The target is the alpha subunit of prefoldin from a fungus of uncertain classification (Fungi incertae sedis), possibly a single domain of it. The site is helical and mixes hydrophobic side chains with charged ones. The binder is a nanobody, numbered sequentially along its chain. All structures and binding effects described here are inferred by computation, and none has been measured.

Target sequence: MSEPLFINPQIRKYESFVNDRLRKDLEKVLEERDKLYEQIAQLLQLRNQIHVIQKQSQGEMKTMMDVGCDFFMKARIPDTSKIILNVGSNIFVEMPLDDAIKFLEKKEKTLEGQTEKWTNRASEIRAHIKLVLKAISELLQLSE

Starting nanobody: EVQLVESGGGLVQAGGSLRLSCVASGITSSSYPIAWYRQPPGNERDWVATILVSITIYADSVKGRFTVSRDNAKNTLYLQMNSLEPEDTATYYCWDIIGDIWGQGTLVTVSS

Co-folded model of the target and the binder:
């Protein structure tokens, strides 16, 4: 039979603060950062597709268009020198492929800056958790 | 219910010393974790030092110059600042780590 351990009320308070507030705050911060990583991945995919279009050099493209319900149609794109991008707030702008690449690179750098801010917030919360865990460890030693 | 009040800030010449106080009310334990932070004008808050239960930890930028101590009879935390430099100019705050409560701050200005 194990005996019940005396639990210092301060230790319980500190553990609750870590588990019920700090760890939950950390989860929220990491979720927001993950949303940005997904956006960056989408931008990289689009930039790669634009590079593929540029390599074709013929100015037109043939592809299969999904028209729903697993039905496809052959499509001809007679001019691949320009592309239409959503530049924010559902505003769509037609631009040359080189300009689209520059826009996507700028947007990617902006999103990377935002991920850095979320990473710094996560690091602050992790440091806070470590401080409280150290305080709990010291309280356990004093309660001998 | 925990309240933190900093004091002791002021104008001091480079190379000088200053002692800040953080009076804590509503704290029932003599081992309550408290930290010192500072916010230079126009910049983000920087960590300065922490006193946990028995351990004191300092930022590299202040090691050897700053010392934290505690007077449990007065519920007061002290920050002794020696060899002050102009970059130490900031509003200094104490922070209740567990309650996540900040004091109002005390301004320290170090002139060259």
């Amino acid at each position: 039979m194990s005996e019940p351990l005396f639990i210092n009320p301060q230790i319980r308070k500190y553990e609750s603060f870590v588990n019920d507030r700090l760890r939950k705050d950390l989860e929220k911060v990491l979720e927001e950062r993950d949303k940005l990583y997904e956006q960056i991945a989408q931008l990289l995919q689009l930039r790669n597709q634009i590079h593929v279009i540029q390599k074709q050099s013929q100015g037109e493209m043939k592809t299969m268009m999904d028209v729903g319900c697993d039905f496809f149609m052959k499509a001809r794109i007679p001019d691949t020198s320009k592309i239409i991008l959503n530049v924010g707030s559902n505003i769509f702008v037609e631009m040359p492929l080189d300009d689209a690449i520059k826009f996507l690179e700028k947007k990617e750098k902006t999103l990377e800056g935002q991920t850095e801010k979320w990473t710094n917030r996560a690091s602050e919360i992790r440091a806070h958790i470590k401080l409280v865990l150290k305080a709990i460890s010291e309280l356990l030693q004093l309660s001998e | 219910e925990v309240q933190l009040v900093e004091s002791g800030g002021g104008l001091v010449q480079a190379g000088g010393s200053l002692r800040l106080s953080c009076v804590a009310s509503g704290i029932t334990s003599s081992s309550y974790p408290i930290a010192w932070y500072r916010q230079p004008p126009g910049n983000e808050r920087d960590w300065v030092a922490t006193i946990l239960v028995s351990i004191t930890i300092y930022a590299d930028s202040v090691k050897g110059r700053f010392t934290v101590s505690r007077d449990n009879a007065k519920n007061t935390l002290y920050l002794q600042m020696n060899s002050l430099e102009p970059e130490d100019t900031a509003t200094y705050y104490c922070w209740d780590i567990i309650g996540d409560i900040w004091g109002q701050g005390t301004l320290v200005t170090v002139s060259s």

At the outset, the binder's CDR1 loop lies by target Gln10 and Tyr14, CDR2 runs along target residues 134 to 139, and CDR3 spans both stretches of the site.

## Mutant 1: CDR1 and CDR3

With Ser29Leu, Trp95Gln and Asp100Trp, predicted affinity falls. In the starting design, Ser29 hydrogen-bonds to target Gln10, Trp95 rests against target His128, and Asp100 forms a salt bridge with target Arg21. The substitutions remove a hydroxyl, an aromatic ring and a charge. Any of these losses could matter, but the mutant cannot be placed reliably on the target.

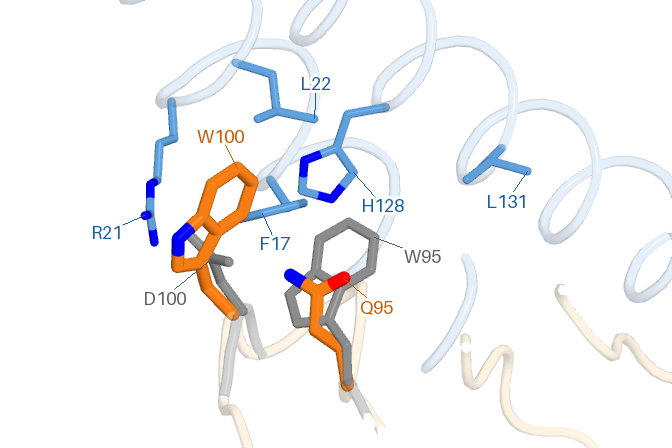
Asp100Trp and Trp95Gln, overlaid on the earlier pose near target Arg21 and His128, with old side chains gray, new ones orange and target residues blue. Dashes in these pictures mark polar contacts in a single prediction; the text counts only contacts that most of the models share.

## Mutant 2: CDR1 and CDR3

Computed binding goes down for Ser31Phe, Tyr32Asp and Ile97Ser. Beforehand, Ser31 has no stable partner, Tyr32 only grazes target Lys13 and Tyr14, and Ile97 lies against target Leu131 with a backbone hydrogen bond to His128. Serine offers little hydrophobic surface to a leucine, which may contribute, though the new binding geometry is uncertain.

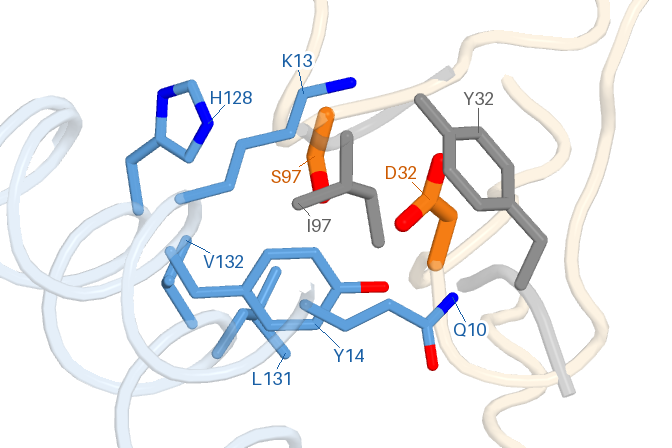
Tyr32Asp and Ile97Ser, overlaid on the earlier pose beside target Lys13, Tyr14, His128 and Leu131.

## Mutant 3: CDR2

Leu52Val, Val53Thr and Ile55Glu together lower predicted affinity. Leu52 normally touches target Lys134, Val53 sits against target Ala135, Glu138 and Leu139, and Ile55 also contacts Glu138. No dependable pose emerges. Plausibly, the smaller or more polar side chains cover this surface less well, and Glu55 may repel target Glu138.

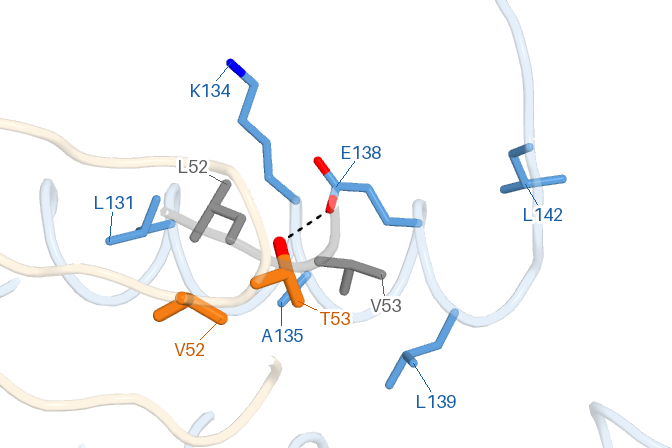
Val53Thr and Leu52Val near target Lys134, Ala135, Glu138 and Leu139.

## Mutant 4: CDR1

Combining Ser29Thr, Ser31Thr and Tyr32Leu also sends computed binding down, and the arrangement of the complex becomes unclear. Threonine keeps the hydroxyl that Ser29 offers target Gln10, while the other two positions had little contact to lose. The contacts do not explain this result.

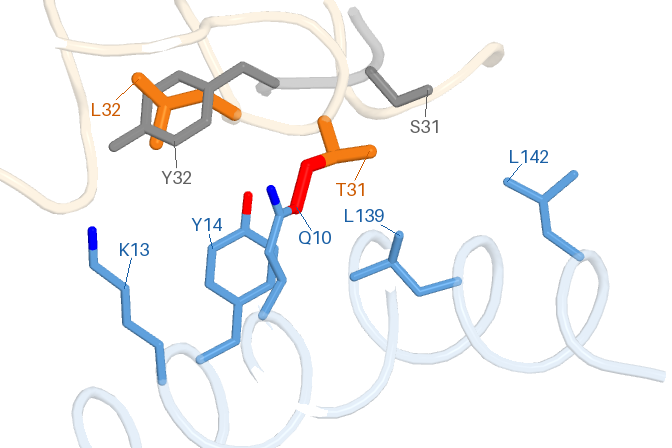
Ser31Thr and Tyr32Leu, with target Gln10, Lys13 and Tyr14 among the residues drawn.

## Mutant 5: CDR1 and CDR2

Predicted affinity falls with Pro33Tyr, Leu52Ile and Ile55Tyr. The original residues meet target Tyr14, Lys134 and Glu138, respectively. Two large rings now need room, and losing proline may loosen CDR1. These are only possibilities, since the mutant has no trustworthy placement.

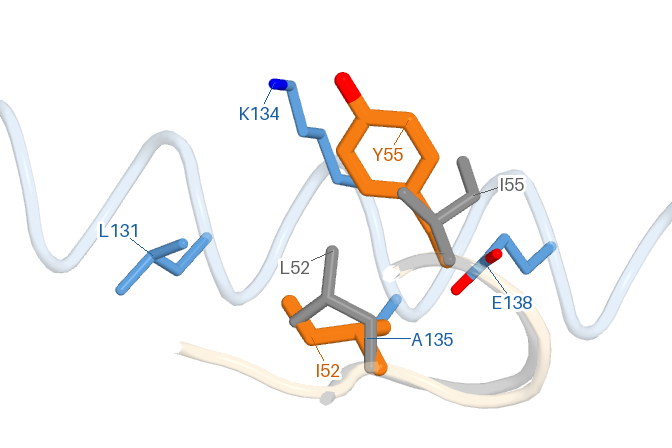
Ile55Tyr and Leu52Ile, overlaid on the earlier pose near target Lys134 and Glu138.

## Mutant 6: all three loops

The substitutions Tyr32Phe, Ile55Phe and Asp100Thr reduce computed binding. Position 32 loses only a hydroxyl, but position 55 gains a ring next to target Glu138, and neutral threonine cannot keep the salt bridge to target Arg21. The pose is unresolved. Both mutants lacking Asp100 fare worse, although neither isolates it.

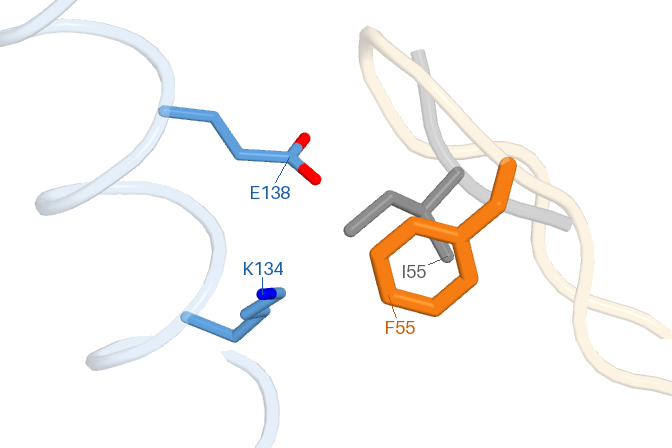
Ile55Phe beside target Lys134 and Glu138.

## Mutant 7: all three loops

For Pro33Tyr, Val53Tyr and Trp95His, predicted affinity falls. Tyrosine is much bulkier than the proline against target Tyr14 or the valine against target Ala135 and Leu139, while histidine offers target His128 less surface than tryptophan. A poorer fit is plausible, but the new contacts cannot be established.

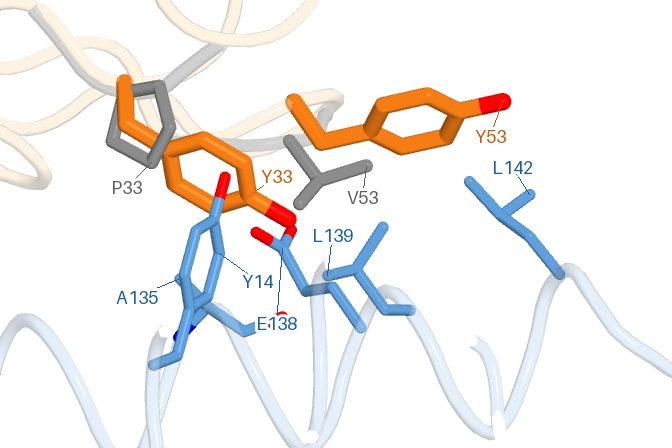
Val53Tyr and Pro33Tyr, overlaid on the earlier pose near target Tyr14, Ala135 and Leu139.

## Mutant 8: CDR1

Ser31Arg alone raises predicted affinity. Where serine has no stable partner, arginine reaches target Leu142. Leucine is uncharged, so the gain probably comes from packing by the long arginine side chain rather than from charge pairing. This mutant becomes the best design so far.

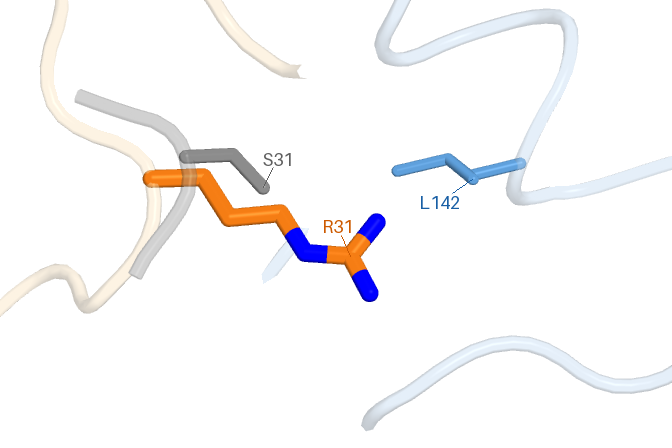
Ser31Arg next to target Leu142.

## Mutant 9: CDR1 and CDR2

With Arg31Ser, Tyr32Asp and Leu52His, computed binding goes up again, and all three are carried forward. The binder shifts on the target. Restored Ser31 gives up target Leu142 for a backbone hydrogen bond to Tyr14. Asp32 turns a glancing contact into a salt bridge with target Lys13 and hydrogen bonds to Tyr14. His52 leaves target Lys134 to nestle among Tyr14, Leu131, Val132 and Ala135, a largely hydrophobic patch that can suit a compact ring.

The framework joins in: binder Tyr37 hydrogen-bonds to target Glu124, and binder Trp47 lies against Glu124 and His128. Meanwhile, binder Pro33 loses its packing on target Tyr14, and binder Val53 lets go of target Glu138. Tyr32Asp also appears in mutant 2, where computed binding goes down, so its value may depend on the accompanying substitutions.

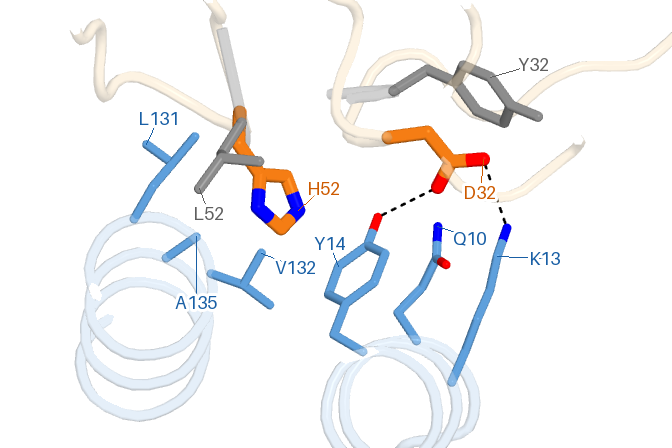
Leu52His and Tyr32Asp, with the two binders superposed, near target Lys13, Tyr14, Leu131, Val132 and Ala135.

## Mutant 10: CDR2 and CDR3

Predicted affinity falls steeply with Thr50Leu, Ser54Thr and Ile98Leu. In the best design so far, Thr50 hydrogen-bonds to target His128 and touches Leu131, Ser54 hydrogen-bonds to target Glu138, and Ile98 covers target Lys13, Tyr14 and Phe17. Leucine lacks the hydroxyl of Thr50 and branches differently from Ile98. Either change could spoil the fit, but no convincing pose is found.

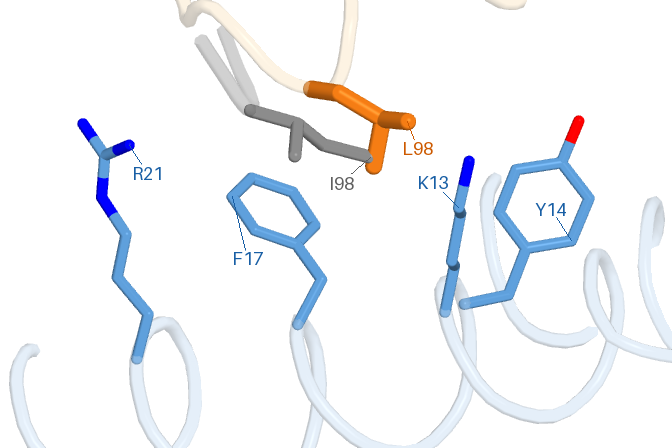
Ile98Leu among target Lys13, Tyr14, Phe17 and Arg21.

## Mutant 11: CDR1 and CDR2

Pro33Ile, Thr50Val and Ile55Arg bring a large drop in computed binding, with the docking left in doubt. Pro33 only brushes target Tyr14 and Phe17. Valine matches the shape of Thr50 but has no hydroxyl for target His128. Arginine puts a charge where Ile55 lies against target Leu131, Lys134, Ala135 and Glu138, a surface that may prefer a nonpolar partner.

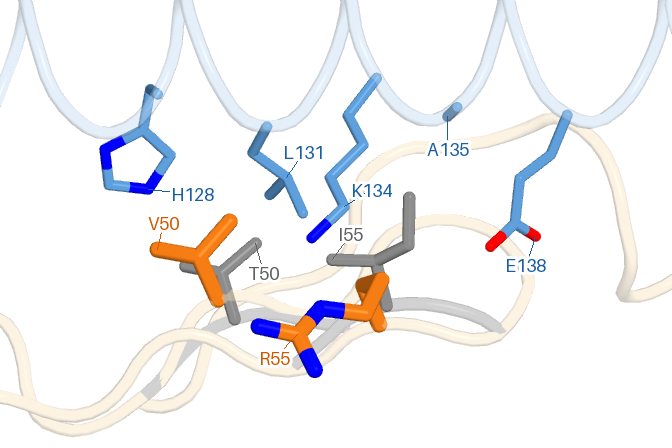
Ile55Arg and Thr50Val, overlaid on the earlier pose near target His128, Leu131, Lys134 and Glu138.

## Mutant 12: CDR1 and CDR2

Computed binding goes down sharply for Ser31Met, Thr50Trp and Ser54Asp. Ser31 meets target Tyr14 through a backbone hydrogen bond, which methionine could in principle retain. Tryptophan may crowd target His128 and Leu131, and aspartate may repel target Glu138, though the pose is too uncertain to tell. All three mutants lacking the Thr50 hydroxyl fare much worse, each with other changes present.

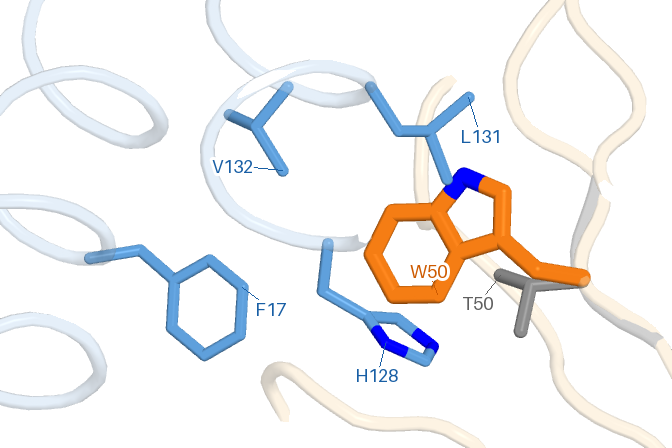
Thr50Trp, overlaid on the earlier pose near target Phe17, His128, Leu131 and Val132.

## Mutant 13: CDR1 and CDR2

Ser29Tyr, Ser31Val and Ile57Phe make predicted affinity fall a long way. The two serines lie by target Gln10 and Tyr14, and Ile57 fits against target Ala127, His128 and Leu131. Every replacement is larger, so crowding is a reasonable guess, although the mutant's position on the target remains undetermined.

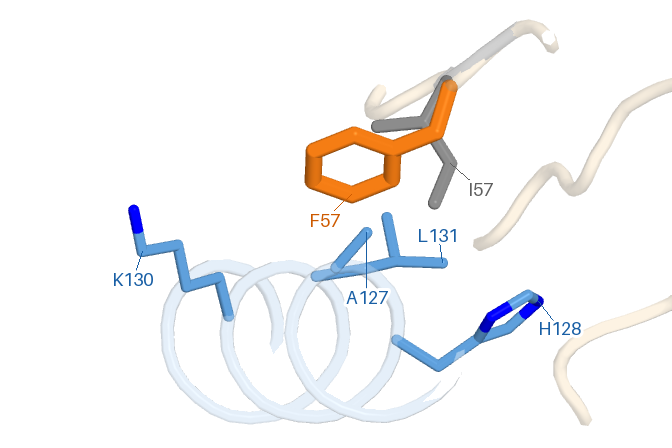
Ile57Phe, overlaid on the earlier pose beside target Ala127, His128 and Leu131.

## Mutant 14: CDR2

Ser54Lys leaves computed binding essentially unchanged and is not kept. The serine's hydrogen bond to target Glu138 disappears, and lysine finds no lasting partner despite its complementary charge. That hydrogen bond therefore seems to contribute little, perhaps because water satisfies these groups just as well.

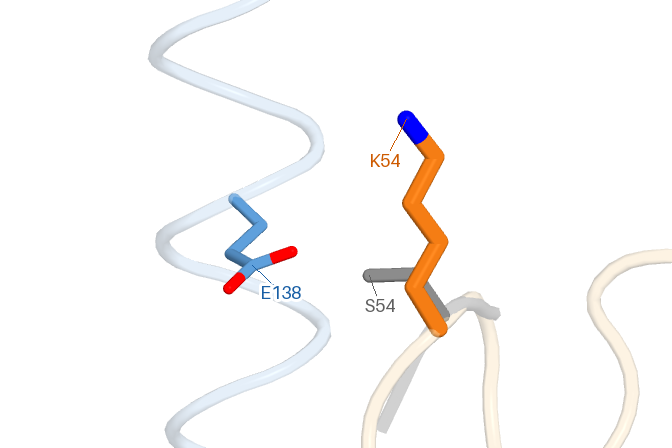
Ser54Lys near target Glu138.

## Mutant 15: all three loops

Predicted affinity rises with Ser29Gly, Val53Leu and Ile97Met, and all three are kept. Glycine gives up the hydrogen bond to target Gln10. Leu53 keeps valine's partners, target Ala135 and Leu139. Met97 retains the contact with target Phe17 and the backbone hydrogen bond to Arg21, and also reaches His128, probably helped by its longer, flexible chain.

Elsewhere, binder Tyr37 now packs against target Glu124, and binder Trp47 gains a hydrogen bond to target His128. Binder Ser31 and Ser54 lose their hydrogen bonds. Better central packing may outweigh those losses, but no single substitution can be credited.

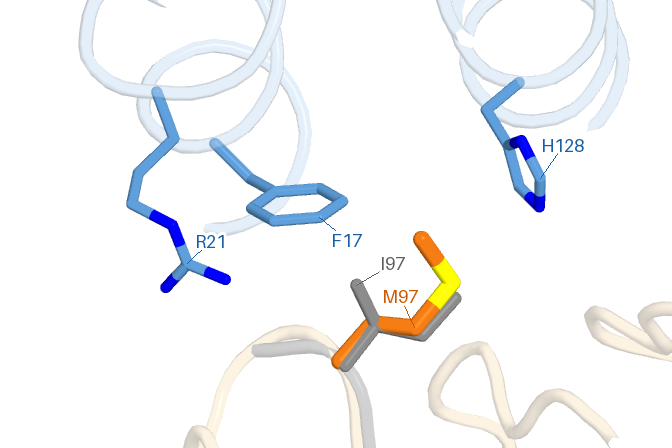
Ile97Met beside target Phe17, Arg21 and His128.

## What the predictions favor

Mutant 15 is the best design overall, with a confidently modelled interface and predicted affinity far above the start. It carries Ser29Gly, Tyr32Asp, Leu52His, Val53Leu and Ile97Met.

Final nanobody: EVQLVESGGGLVQAGGSLRLSCVASGITGSSDPIAWYRQPPGNERDWVATIHLSITIYADSVKGRFTVSRDNAKNTLYLQMNSLEPEDTATYYCWDMIGDIWGQGTLVTVSS

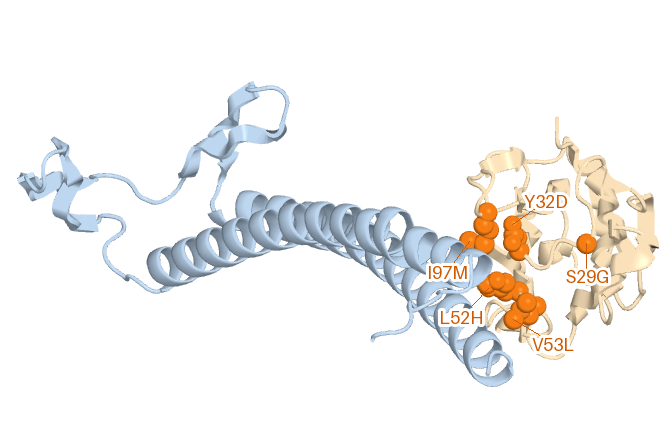
The final complex, with the target pale blue, the binder pale orange and side chains that differ from the start as orange spheres.

The predictions favor aliphatic side chains over the target's hydrophobic surface: binder Leu53, Ile55 and Ile57 along the stretch from target Ala127 to Leu139, and binder Met97 and Ile98 around target Phe17, with backbone hydrogen bonds to Arg21. A compact ring at binder position 52 fits between target Tyr14 and Leu131.

The favored polar partners are an acid at binder position 32 for target Lys13 and Tyr14, a small hydroxyl side chain at 50 for target His128, and framework Tyr37 and Trp47 for target Glu124 and His128. Hydrogen bonds from binder positions 29, 31 and 54 appear dispensable.

The predictions argue against replacing binder Thr50 or Pro33, putting a charge or ring at 55, or placing a bulky ring at 53 or 57. These cautions are tentative, because each comes from mutants carrying several substitutions.